Client: The target is nitrite reductase (NO-forming) from Verrucomicrobiaceae, possibly just one domain of it: MKKLVTHLLAAACVLPLSSLVHADDSASISRGQAVYMQVCFACHQPTGMGLPPMFPALASSDWVNAKKPDRIIRMVLHGFTGPITINGKPFTSPAPLMPAQGNALNDAQIADVLTYVRNSFGNKADAVTPDQVKAIREAEKARTAMWTEAEITKIPTE

The starting design is a 63-residue minibinder: MDEEIEENMEKGLRNAKKMITSAIKNGSASEEYQEMMIAPYIVAVQYYIDFRKKREKEKKLLQ

The two are predicted to dock like this:
């Protein structure tokens, strides 16, 4: 036990990047939970199970768990409207609209909440960084319309 | 921890109420969408109340 603790202390100076990412993810996840509870939970619920048929689950969502977070960053920035296919199945909502949050949340808040969602409710995916959000906000700065499935699926997931 | 979570949920409920009210005033969402936002809001309120009750019970057990 003391030898393992001593090796961990020495390894703290040379911790593998994956260990540092886990520590950084924990802080981001905590900040992201705060954003989620303030902005997202009324629709997607504290459990991330949504409220079908109105609001989809985030748990096990192929949108949430995509290798690249580029689609869900766009959805948060400008919103989403119309039908959506999740895990290969149509999700039919009587009022299919997710409001834009880009003017209410800064890049760090969006990165943190998406990191929380990607690592909560049974999900496990890479953290989202503020720089990823910043790049996409700049790329989409002229956009005024909500995303549709037909448009947003042109954005790569890999 | 639990106190911060409770405070964030309270803020989230205020934000959801503002969102529903704003959608009604602006006419930016269909009447059906506005009405259907009430159900998830009620579910979220019930969750918040249950969370508060659980926290109060735990605080009393620690005294």
């Amino acid at each position: 036990m003391k030898k393992l603790v001593t090796h961990l202390l020495a390894a703290a100076c040379v911790l593998p990047l994956s260990s540092l990412v886990h520590a950084d993810d924990s802080a981001s996840i905590s900040r992201g939970q705060a954003v989620y509870m303030q902005v997202c939970f009324a629709c997607h619920q504290p459990t991330g199970m949504g409220l079908p048929p109105m609001f989809p689950a985030l748990a096990s969502s192929d949108w949430v768990n995509a290798k690249k977070p580029d689609r869900i960053i766009r959805m948060v920035l400008h919103g989403f409207t119309g039908p959506i296919t999740i895990n290969g199945k149509p999700f039919t909502s009587p009022a299919p609209l997710m409001p834009a949050q880009g003017n209410a949340l800064n890049d760090a808040q969006i990165a943190d909440v998406l990191t929380y969602v990607r690592n909560s409710f049974g999900n496990k995916a890479d953290a989202v960084t503020p720089d990823q959000v910043k790049a996409i906000r700049e790329a989409e700065k002229a956009r005024t319309a909500m995303w549709t499935e037909a448009e947003i699926t042109k954005i790569p997931t890999e | 921890m639990d106190e911060e979570i409770e405070e964030n949920m309270e803020k989230g409920l205020r934000n959801a109420k503002k969102m529903i009210t704003s959608a009604i005033k602006n006419g930016s969402a269909s009447e059906e969408y506005q009405e259907m936002m009430i159900a998830p809001y009620i579910v979220a309120v019930q969750y918040y109340i249950d969370f508060r009750k659980k926290r109060e019970k735990e605080k009393k057990l620690l005294q």

Where do they meet?

Consultant: Binder helix 1 lies against a helical stretch of the target carrying A34, M37, Q38 and F41. Helix 2 reaches the target's F41 and C43, plus loop residues including Q45, P46, L51, M54, F55, P94, A95 and L97. Every structure and every effect on binding here is a computed prediction, with nothing measured.

Client: What does M19→Y in helix 1 do?

Consultant: The design ranks worse than the start. The methionine only grazes target P99, and with tyrosine there is no reliable model of the complex. A rigid ring may be hard to accommodate here.

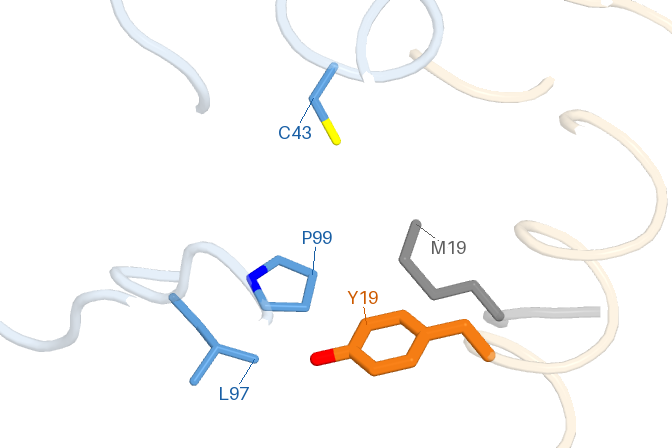
Binder M19→Y near target C43, L97 and P99, with the old side chain gray, the new one orange and target residues blue. Each close-up shows one of several predicted models, with close polar atoms joined by dashes; the text goes by what most predictions agree on, which may be fewer bonds.

Client: And Y33→M, in helix 2?

Consultant: Predicted binding is essentially unchanged, so the start remains the incumbent. Tyrosine packs against target A95 and L97, while methionine keeps only A95. Binder M36 gains target A95, but binder E32 and M37 lose contacts. The ring appears dispensable.

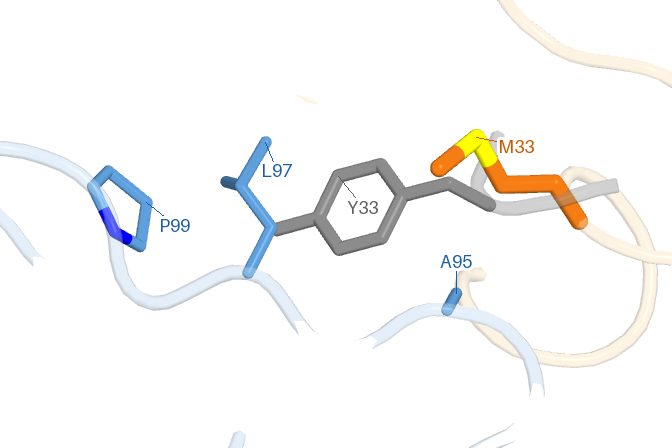
Binder Y33→M beside target A95, L97 and P99.

Client: How about M9→H, in helix 1?

Consultant: It ranks worse. Methionine rests on target M37 and F41, and histidine yields no dependable pose. That greasy patch probably suits a flexible nonpolar chain better than a polar ring.

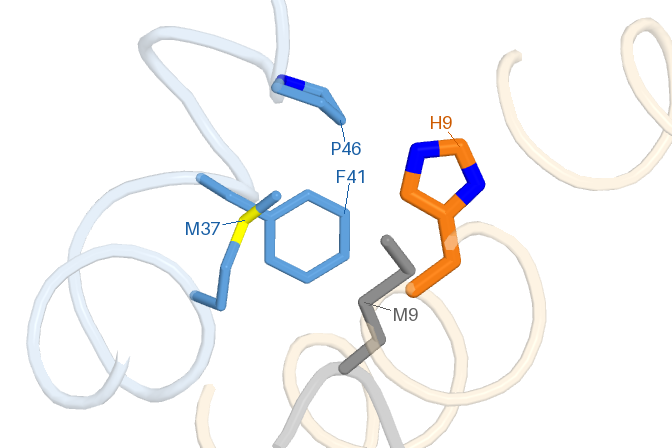
Binder M9→H with target M37, F41 and P46.

Client: What happens with I5→Q?

Consultant: The design ranks about level, and the incumbent stays. Either side chain, early in helix 1, just brushes target Q33, suggesting a tolerant edge position. Binder E32 loses its packing against target P94 at no evident cost.

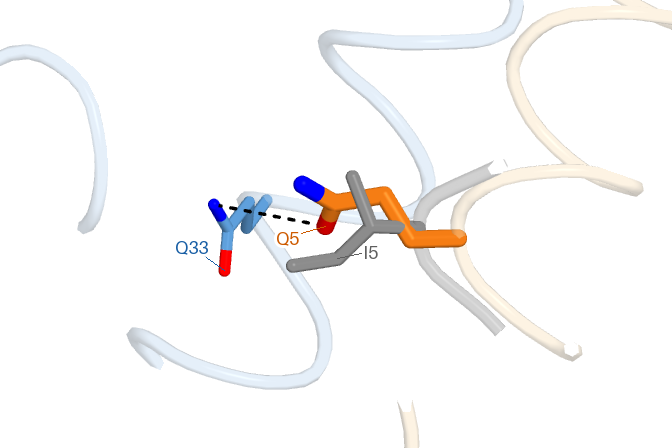
Binder I5→Q next to target Q33.

Client: And K11→I, on the same helix?

Consultant: Predicted binding is improved, making this the incumbent. Both residues pack against target Q38, but isoleucine may offer a firmer nonpolar surface than a mobile, charged lysine. Elsewhere, binder V43 picks up target L51, and M36 takes over target A95 from binder Y33.

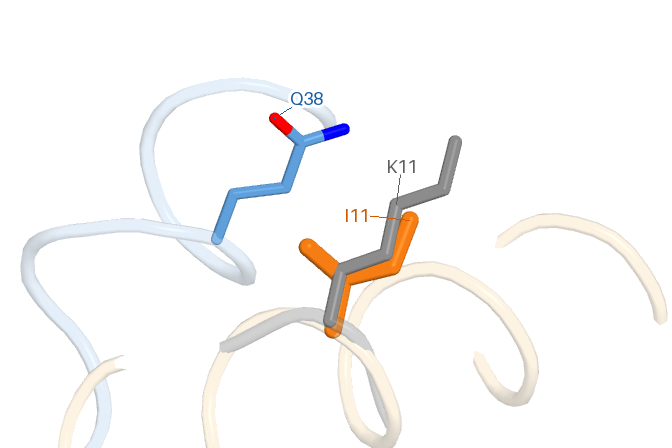
Binder K11→I alongside target Q38.

Client: What does N8→Q do on that background?

Consultant: It ranks worse. In helix 1, asparagine lies against target A34 and Q38 and hydrogen-bonds to the latter. Glutamine has the same amide, yet the complex cannot be placed with confidence. One extra methylene may spoil the geometry.

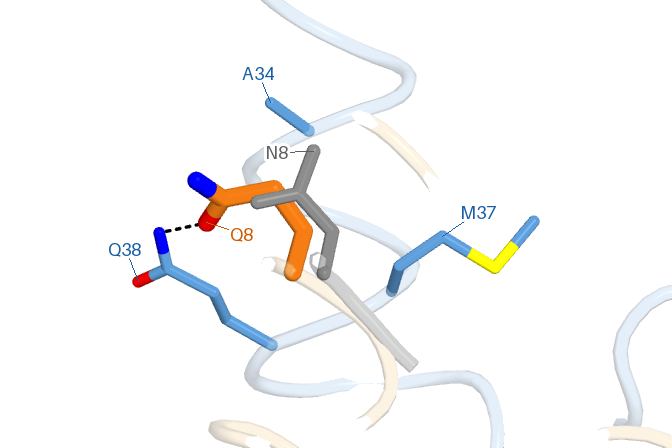
Binder N8→Q with target A34, M37 and Q38.

Client: What about P40→V, within helix 2?

Consultant: This ranks far better and becomes the incumbent, with I11 retained. Proline touches target L51 and F55; valine keeps both and adds A42 and C43, while binder Y33 gains target F55 and A95. Proline lacks a backbone NH and distorts helices, so removing it may matter more than the added packing.

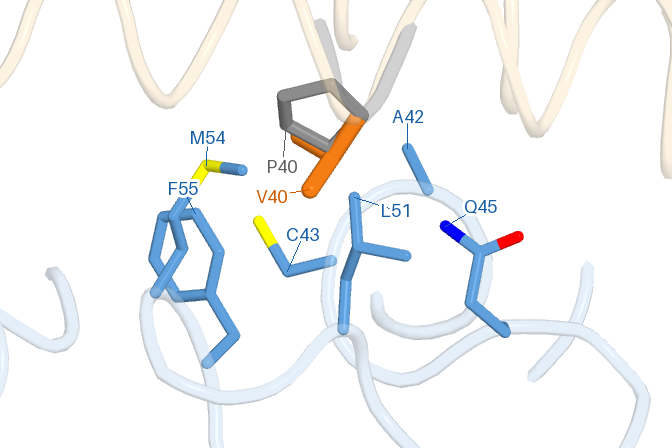
Binder P40→V among target A42, C43, Q45, L51, M54 and F55.

Client: How does L13→F fare?

Consultant: Predicted binding is sharply reduced. The helix 1 leucine sits against target F41, and phenylalanine leaves no trustworthy pose. Both are hydrophobic, so size or shape is the likely problem.

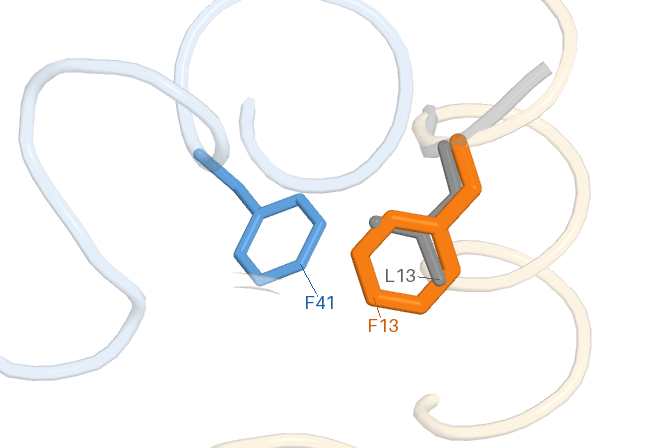
Binder L13→F facing target F41.

Client: And M9→E?

Consultant: It ranks far worse than the incumbent. The methionine's fit against target M37 and F41 gives way to an uncertain complex, as with histidine. Burying a carboxylate is costly, and both results suggest this position needs to be nonpolar.

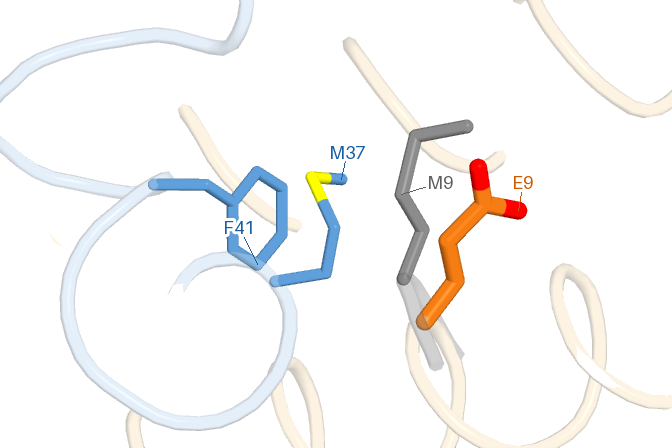
Binder M9→E beside target M37 and F41.

Client: What comes of M36→N, in helix 2?

Consultant: Predicted binding is greatly reduced. Methionine spans two target loops, touching M54 and F55 on one and P94 and A95 on the other. No convincing pose emerges with asparagine, which is presumably too short and polar to bridge them.

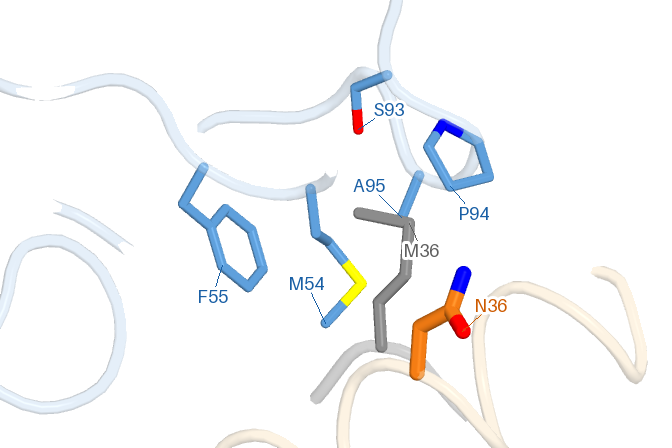
Binder M36→N amid target M54, F55, S93, P94 and A95.

Client: How does N8→F compare with the incumbent?

Consultant: It ranks worse. Phenylalanine still packs against target A34 and Q38, but cannot form asparagine's hydrogen bond to Q38. The larger surface apparently does not make up for that.

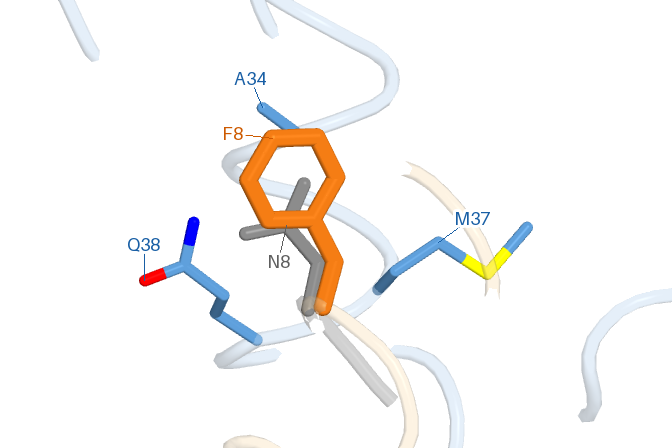
Binder N8→F near target A34, M37 and Q38.

Client: And E32→F, in helix 2?

Consultant: That design ranks far worse. Glutamate only skims target P94 and A95, whereas phenylalanine settles onto P94. Binder M9 gains target P46, but binder M36 loses P94, and both it and Y33 lose target F55. The ring may win its contact by displacing more valuable ones.

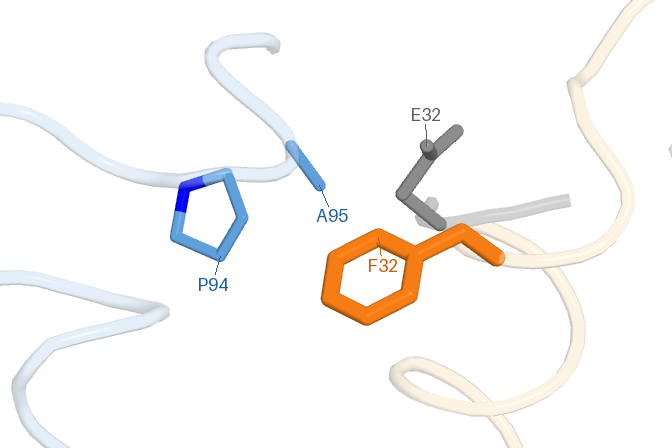
Binder E32→F by target P94 and A95.

Client: What about N8→L?

Consultant: Predicted binding is reduced. Leucine keeps the packing against target A34 and Q38 without the hydrogen bond. Binder I5 also loses target Q33, and binder M9 loses target M37. Taken with glutamine and phenylalanine, this suggests the site wants both asparagine's amide and its short reach.

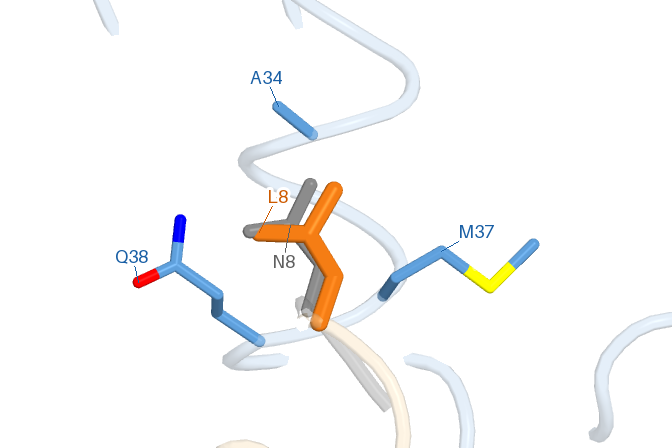
Binder N8→L with target A34, M37 and Q38.

Client: What does M37→R in the binder's helix 2 do?

Consultant: It ranks much worse. Methionine nestles against target C43 and F55, while arginine leaves both and barely reaches P99. Binder Y33 loses target F55, and binder A39 loses target M54. A long, charged side chain seems ill suited to this nonpolar spot.

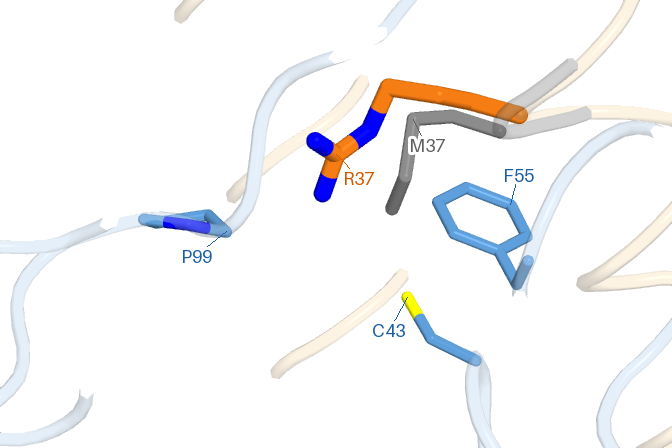
Binder M37→R near target C43, F55 and P99.

Client: And A44→D, further along that helix?

Consultant: The design ranks worse. Alanine touches target F41; aspartate keeps that, adds A42 and hydrogen-bonds to Q45, and binder V40 gains target M54. However, binder Y33 loses target F55 and L97, and M36 loses F55 too. Fitting a larger, charged group may shift the helix away from those loops.

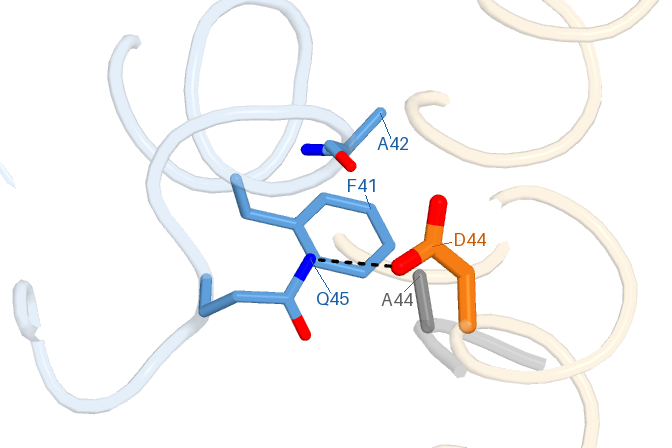
Binder A44→D against target F41, A42 and Q45.

Client: What about A44→L?

Consultant: Predicted binding is heavily reduced. Alanine's contact with target F41 is replaced by a complex with no well-defined placement. Since charged and nonpolar replacements both lose ground, limited room is the likeliest explanation.

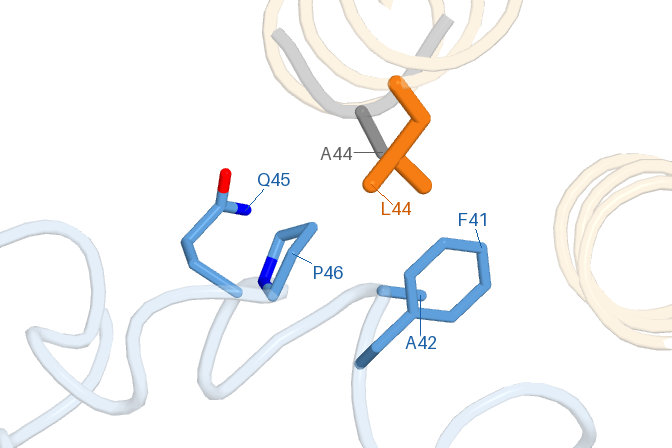
Binder A44→L with target F41, A42, Q45 and P46.

Client: How does V40→A turn out?

Consultant: It ranks better and becomes the incumbent. Valine packs against target A42, C43, L51 and F55. Alanine keeps only F55, but gains a backbone hydrogen bond to target Q45. Being small and helix-friendly, it may let helix 2 seat more comfortably, which would also imply that valine's earlier gain comes largely from removing proline.

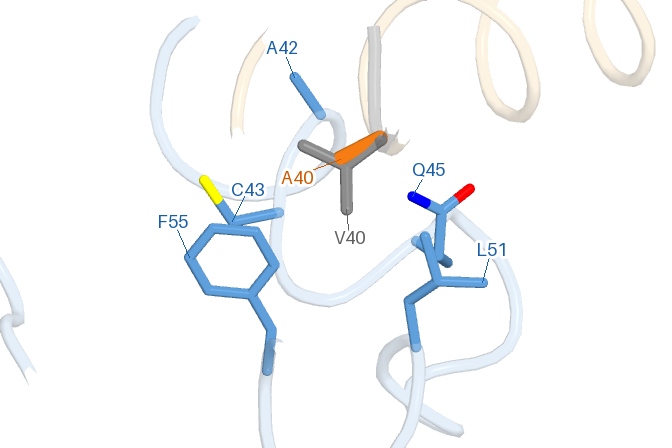
Binder V40→A among target A42, C43, Q45, L51 and F55.

Client: Which design is best overall?

Consultant: That one, which is K11→I + P40→A relative to the start, with position 40 reached by way of valine. It ranks far better than the start, and its interface is predicted with confidence.

Its sequence is: MDEEIEENMEIGLRNAKKMITSAIKNGSASEEYQEMMIAAYIVAVQYYIDFRKKREKEKKLLQ

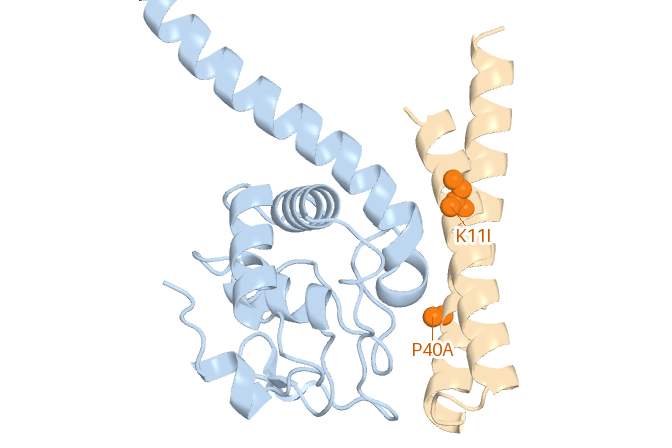
The whole final complex, with the target pale blue, the binder pale orange and side chains that differ from the start as orange spheres.

Client: So what does this target want from a binder?

Consultant: The predictions favor a closely fitted, mostly nonpolar face with a few well-placed hydrogen bonds. On helix 1, that means M9 and L13 against target F41, with M9 also covering target M37. Around target Q38, they favor the short amide of binder N8 and isoleucine over lysine at 11. Binder N15 also hydrogen-bonds to the Q38 backbone, though its importance is untested.

On helix 2, they favor M36 bridging the target's M54/F55 and P94/A95 loops, binder M37 against target C43, and small alanines at 40 and 44. Binder positions 5 and 33 look more forgiving, though each is tested with only one mutation.

They disfavor proline at binder position 40, polar or charged replacements for the methionines at 9, 36 and 37, larger residues at 8 and 44, and the aromatic rings tried at 13, 19 and 32. An added contact seems to be a poor trade when it costs helix 2 its packing against target F55.